The target was the bacterial ribosomal subunit interface protein, with this sequence: MNIIVSTDHNIEGSAELNTYIESSLSENFERFKGALTRIEVHISDKNGKKAGGSDKHCLLEARVANHQPIVVSHDAETVYKAIDTASDKLLRALDNMAGKMTNHTSPKDLYVEEPSELDEDDI

The starting minibinder had this sequence: PPRPSPAAAVAGISRFYEDLIIRRVWLRENGAPVYFPNEENEEEEFRYYQEMARIILARRAAQ

This is the structural model for those sequences.
Amino acid sequence: MNIIVSTDHNIEGSAELNTYIESSLSENFERFKGALTRIEVHISDKNGKKAGGSDKHCLLEARVANHQPIVVSHDAETVYKAIDTASDKLLRALDNMAGKMTNHTSPKDLYVEEPSELDEDDI
Amino acid sequence: PPRPSPAAAVAGISRFYEDLIIRRVWLRENGAPVYFPNEENEEEEFRYYQEMARIILARRAAQ
């Protein structure tokens, strides 16, 4: 799984921030690594002029094999909070996707739901 | 609590953030799962972002 970080000009980027993002997302999304090809992280300050309120914006775009991208976003007072909450939203969206794929997946798909009994009656 | 109009919301924001608005709207219009910051009224939130994207693109075309 590839993690790509982009920050707006008014966000002070750092090696520490990039390390946090890469480590946190790698751990949080490990169980989806078979389906996720990459996560794009976009961080901005909505106002850029003055601190206050929930100015920090995090957008996560997940690239999923054989699926349209999934996009979540969140605004928070700090970059770290925006990333963490957006991560929680993405986890929920991925769980929802996996649940829909399991419930609507034909027996020939990659993930096994309960295929054996349906197939045993074929000649 | 009232939020700004779409025009007020996009006033003075960076091109970086403008591009994120446009991409989210385009993806949602093409059927991708897109979750905006406020999830309470998903369709109303989508229309709010659609109007922001429309204003941004109209301003760029006038350049």

All structures and effects described here came from computational prediction, not measurement, and may not reflect real binding.

The first design combined two replacements in the binder, Asn30 to Lys and Glu42 to Gln, and according to the prediction it held the target better than the starting binder. Residue 30, in the second helix, made the same backbone hydrogen bond with the target's Gln68 before and after, while residue 42, in the third helix, had no steady contact in either form. Their own contacts therefore did not explain the gain. Both made the binder less negative, but neither could be credited alone. This design became the parent.

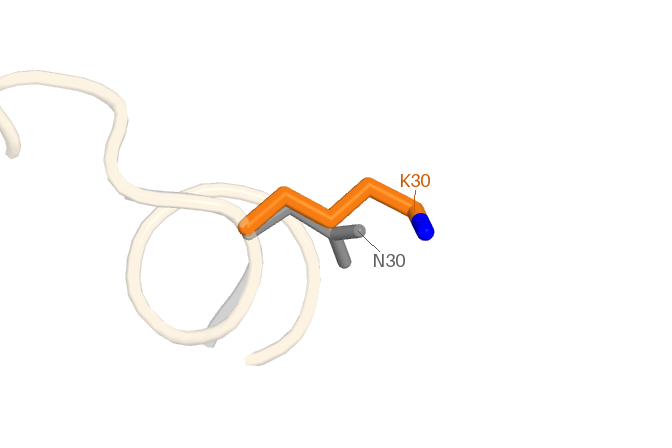
Asn30 to Lys, with the old side chain in gray and the new one in orange; target residues, blue in these close-ups, were too distant to be drawn here. Dashes in these pictures mark polar contacts in a single prediction; a bond that most other predictions lack is treated as absent in the text.

With Ser14 to Ala, the predicted affinity came out far behind the parent's. The serine sat in a binder loop and hydrogen-bonded to the target's Asp8, whereas the alanine variant could not be placed reliably on the target. Alanine is essentially serine without its hydroxyl, so that small polar group was probably an important anchor.

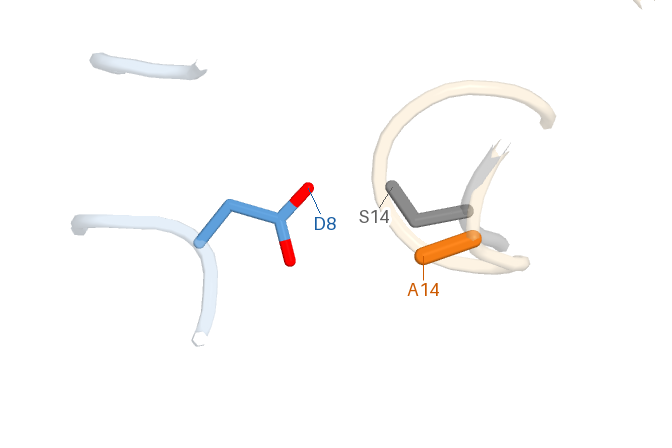
Ser14 to Ala, laid onto the parent's pose, beside the target's Asp8.

The design carrying Phe16 to Lys and Arg23 to His was predicted to bind much less tightly than the parent. From the binder's second helix, Phe16 had rested against the target's Ser6, Thr7, Asp8, His42 and Ser44, and Arg23 had formed a salt bridge with Glu61, despite the like charge of Arg63 nearby. No dependable binding arrangement emerged for the variant. Losing the broad aromatic face, the salt bridge or both could have been responsible.

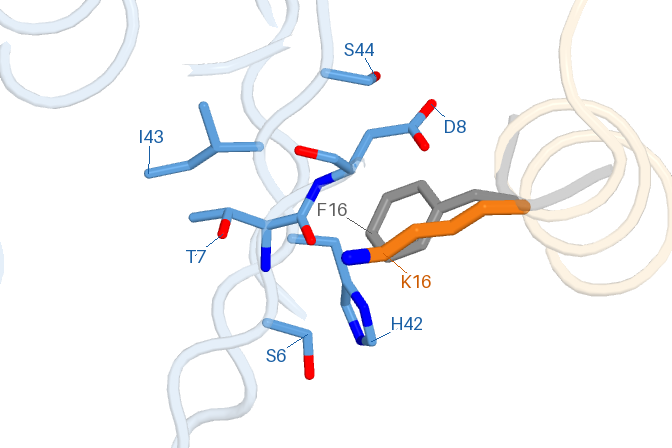
Phe16 to Lys, laid onto the parent's pose, with the target's Ser6, Thr7, Asp8, His42, Ile43 and Ser44.

In comparison with the parent, the binder carrying Tyr17 to His showed a loss of predicted affinity. The tyrosine, also in the second helix, had lain against the target's Lys46 and His57. Histidine kept both contacts and added a hydrogen bond to Ser44, so the new bond evidently did not make up for the change to a smaller, more polar ring.

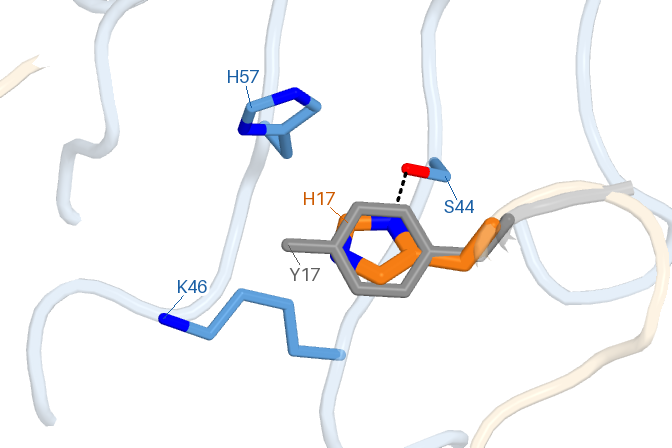
Tyr17 to His, near the target's Ser44, Lys46 and His57.

For Ala32 to Gly together with Glu39 to Phe, the prediction was a steep decline from the parent. Both were binder loop residues: Ala32 had touched the target's Gln68, and Glu39 had lain against Lys89 and formed salt bridges with it and Arg92. The variant's position on the target was uncertain. Glycine could have loosened the loop, and phenylalanine had no charge to offer the basic pair, but the two effects could not be separated.

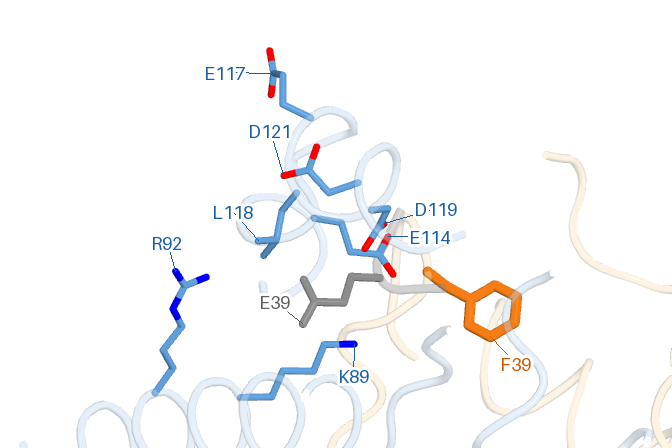
Glu39 to Phe, with the target's Lys89, Arg92, Glu114, Glu117, Leu118, Asp119 and Asp121.

Once Phe16 to Arg and Gly31 to Tyr were introduced, the modelled interaction weakened sharply. The aromatic contact around the target's Asp8 and His42 was again traded for a flexible, charged side chain, and a loop glycine that had only grazed Gln68 acquired a bulky ring. No reliable complex was obtained. This agreed with Phe16 being important, although the loop might equally have needed glycine's backbone freedom.

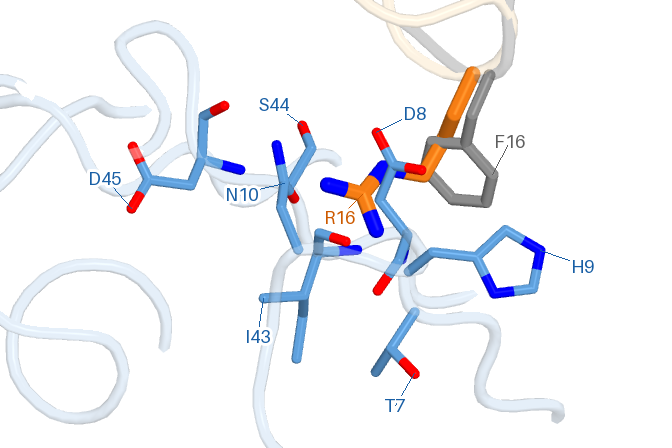
Phe16 to Arg, laid onto the parent's pose, with the target's Thr7, Asp8, His9, Asn10, Ile43, Ser44 and Asp45.

According to the prediction, Ser14 to His with Ala32 to Lys made the binder much worse at holding the target. Two small loop residues, one bonded to the target's Asp8 and the other against Gln68, had both become larger, and the variant had no well-defined placement. Histidine can donate a hydrogen bond, but perhaps not with serine's geometry. Either replacement might have been enough to cause the loss.

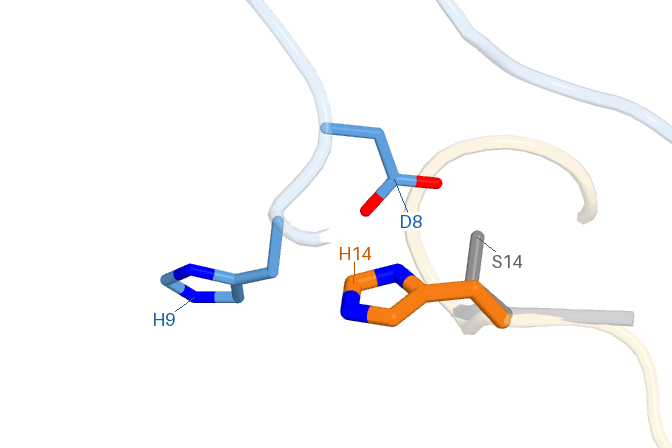
Ser14 to His, laid onto the parent's pose, near the target's Asp8 and His9.

The computed affinity of the Ala32 to Asn variant fell far below the parent's. Here the methyl group next to the target's Gln68 was the only thing changed, and the binder still could not be positioned with confidence. With the glycine and lysine designs, this suggested that alanine's compact shape suited the loop or its contact with Gln68, though only asparagine was tested alone.

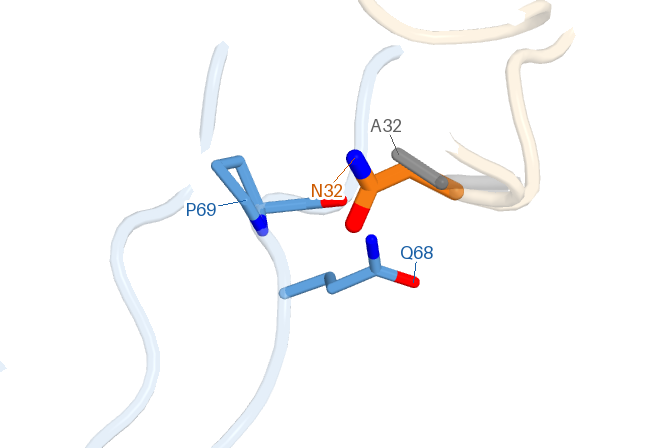
Ala32 to Asn, laid onto the parent's pose, beside the target's Gln68 and Pro69.

The Leu20 to Gln design was expected to form a far looser complex than the parent. Leu20 had projected from the second helix onto His42 and Leu59 in the target's strands, and without it no convincing binding arrangement was found. Glutamine is of similar size, so the likely problem was a polar amide where a hydrophobic side chain had covered Leu59.

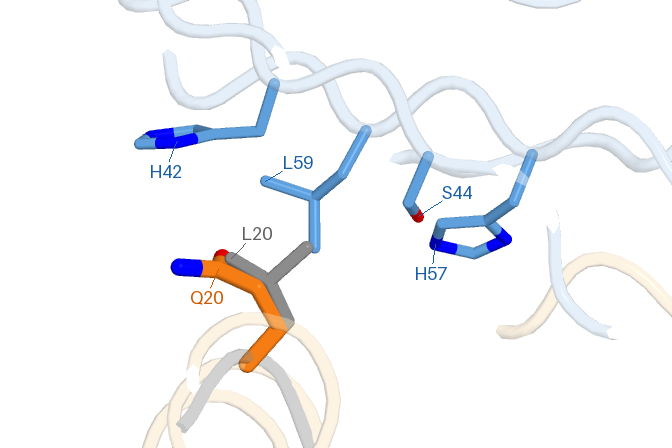
Leu20 to Gln, laid onto the parent's pose, with the target's His42, Ser44, His57 and Leu59.

Relative to the parent, the binder carrying Ser14 to Tyr and Gly31 to Asn showed a large loss of predicted affinity. Its placement was too uncertain to reveal new contacts. Tyrosine kept a hydroxyl but held it much farther from the backbone, probably a poor match for the serine's bond to the target's Asp8. The loss of the glycine near Gln68 could also have contributed.

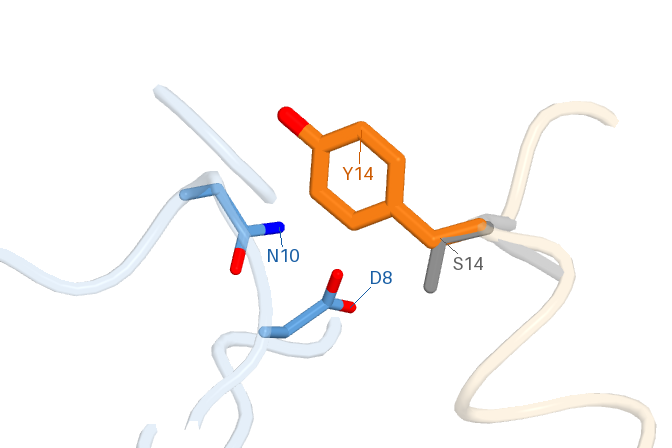
Ser14 to Tyr, laid onto the parent's pose, near the target's Asp8 and Asn10.

For Arg24 to Lys, the modelled affinity marked a major decline from the parent. The arginine, in the second helix, had lain across the target's Leu59 and Val71 and hydrogen-bonded to Ser73. Lysine kept the charge and the hydrogen bond but lost both nonpolar contacts. The binder also shifted, and its Pro37 no longer rested against Ser73. Covering the hydrophobic patch seemed to matter more than keeping the polar bond.

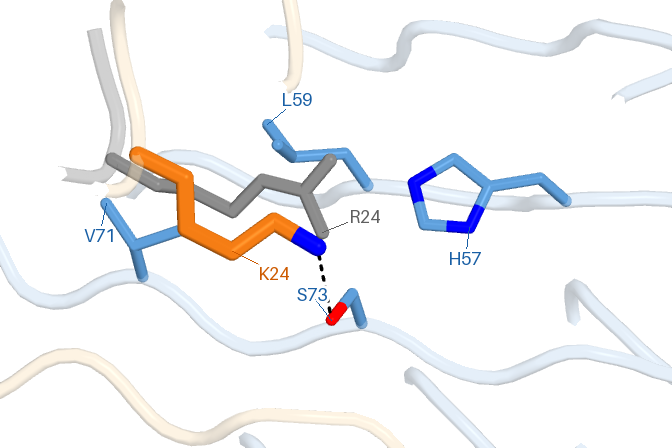
Arg24 to Lys, with the target's His57, Leu59, Val71 and Ser73.

Once Arg24 to Met was introduced, the predicted interaction strengthened. Methionine stayed against the target's Leu59 but gave up the Val71 contact and the bond to Ser73, and elsewhere the binder's Glu39 lost its salt bridge with Lys89. Arginine and methionine both reached Leu59 while lysine did not, and methionine presumably covered it without the cost of partly burying a charge. This design became the parent, carrying Lys30 and Gln42 forward as well.

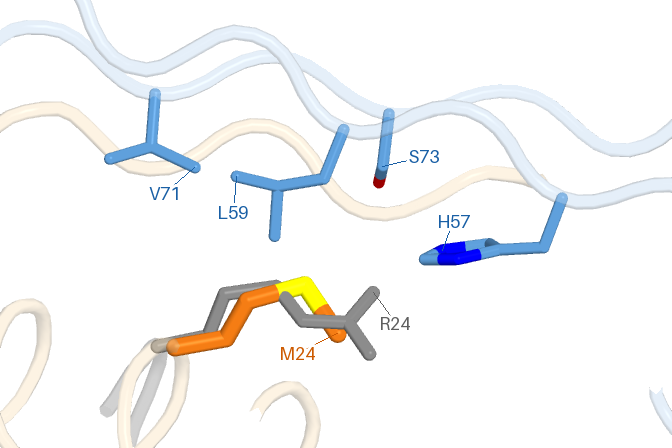
Arg24 to Met, with the target's His57, Leu59, Val71 and Ser73.

According to the prediction, Pro37 to Ala left the binder far less able to hold the target than the new parent. This loop proline had nestled against the target's Ser73, His74 and Asp75, with a backbone hydrogen bond to Lys89. Alanine kept only the His74 contact and made a backbone bond to Ser73. The binder shifted, bringing its Leu27 against Pro69 and restoring the salt bridge from Glu39 to Lys89, but Ser14 lost Asp8 and Phe16 lost Thr7 and Asp8. The rigid ring probably helped align the whole interface.

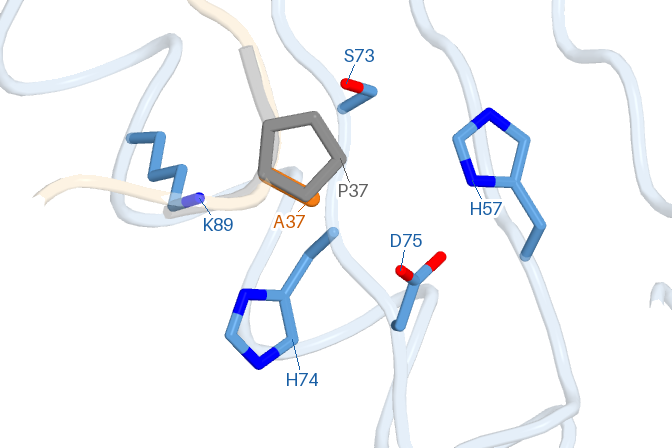
Pro37 to Ala, with the target's His57, Ser73, His74, Asp75 and Lys89.

The expected affinity of the Val34 to Tyr variant came out far behind the parent's. Both side chains touched the target's Val71, but with tyrosine the binder's neighboring Pro33 lost contact with Ile70, while Tyr17 gained one with Ser44. Residue 34 lay between Pro33 and Tyr35, whose backbones hydrogen-bonded to the target's strand at Val71 and Ser73. A compact, branched valine may have suited that extended stretch better than a large ring.

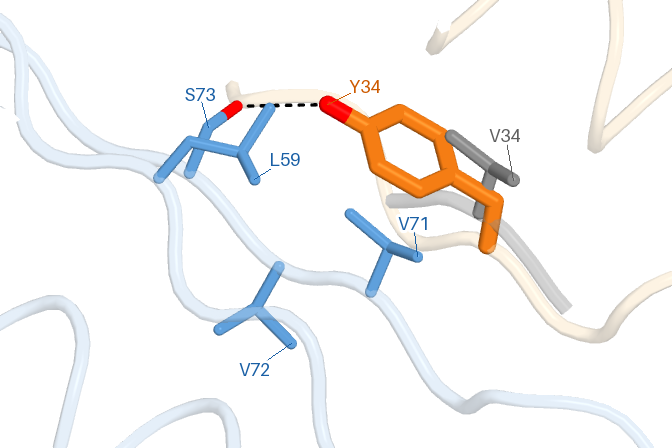
Val34 to Tyr, with the target's Leu59, Val71, Val72 and Ser73.

The Phe36 to Thr design was modelled as binding much less tightly than the parent. Either residue at this loop position only brushed the target's Ser73 and Lys89. Elsewhere, the binder's Ala32 lost its contact with Gln68, and Glu39 regained its salt bridge with Lys89. These small changes hardly explained so large a loss; the phenylalanine may have supported the binder's own structure.

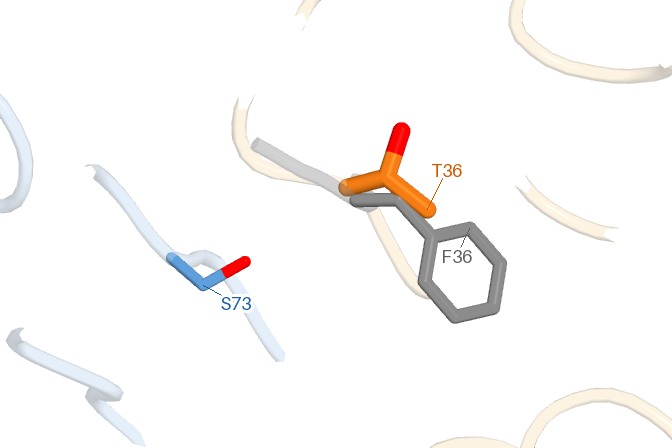
Phe36 to Thr, near the target's Ser73.

Compared with the parent, the binder carrying Ile13 to Leu and Tyr17 to His showed a drop in computed affinity. In the loop, leucine settled against the target's Lys46, which isoleucine had scarcely reached. His17 again touched Lys46 and His57 and bonded to Ser44. The result resembled that of histidine alone, so the added leucine contact apparently did not compensate, though its own effect remained unknown.

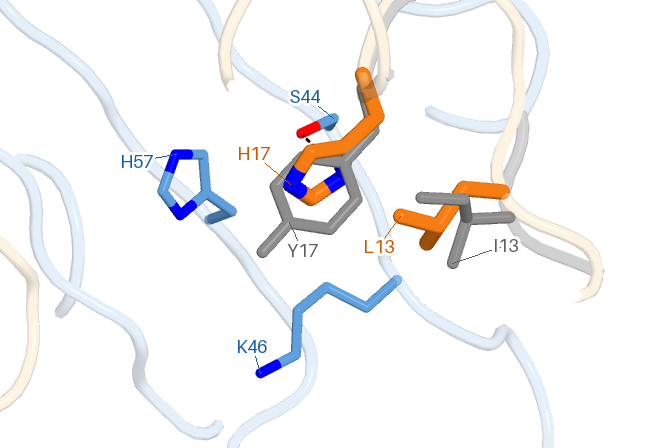
Tyr17 to His and Ile13 to Leu, with the target's Ser44, Lys46 and His57.

For Tyr17 to Pro, the prediction was a severe decline from the parent. Proline gave up the contacts with the target's Lys46 and His57 and only skimmed Asp8, Ser44 and Asp45, while the binder's Leu20 came away from Leu59. Histidine had at least kept an aromatic face here. Proline offered none and may also have distorted the helix.

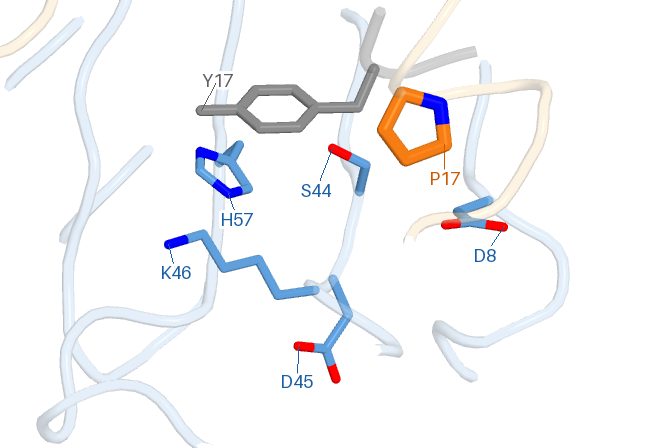
Tyr17 to Pro, with the target's Asp8, Ser44, Asp45, Lys46 and His57.

The best design overall combined Asn30 to Lys, Glu42 to Gln and Arg24 to Met. It had a confidently modelled interface and was predicted to bind far better than the starting binder.

Its sequence was: PPRPSPAAAVAGISRFYEDLIIRMVWLREKGAPVYFPNEENQEEEFRYYQEMARIILARRAAQ

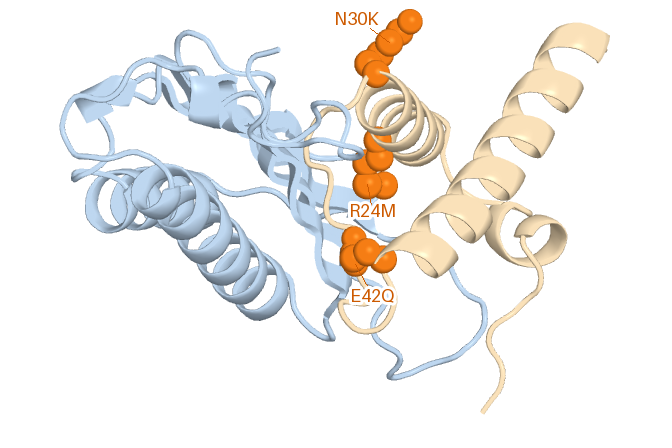
The final complex, with the target in pale blue, the binder in pale orange and the side chains that differed from the start as orange spheres.

For this target, the predictions favored a helix and an extended loop laid across the strands. In the helix, they favored hydrophobic Leu20 and Met24 over the target's Leu59, and Tyr17 against Lys46 and His57, with the preceding Ser14 offering a short hydroxyl to Asp8. Phe16 covered the surface from Ser6 to Asp8 and at His42 and Ser44, and Arg23 paired with Glu61, although neither was tested alone.

In the binder's loop, the preferred residues were small Ala32 at the target's Gln68, compact Val34 at Val71, aromatic Phe36 and rigid Pro37 beside Ser73 to Asp75. Pro33 and Tyr35, never replaced, supplied the backbone pairing, and acidic Glu39, changed only alongside another residue, met Lys89 and Arg92. The predictions disfavored glutamine or lysine facing Leu59, a smaller ring at position 17, and changes to the loop's shape. An extra hydrogen bond or salt bridge did not make up for disturbing that close fit.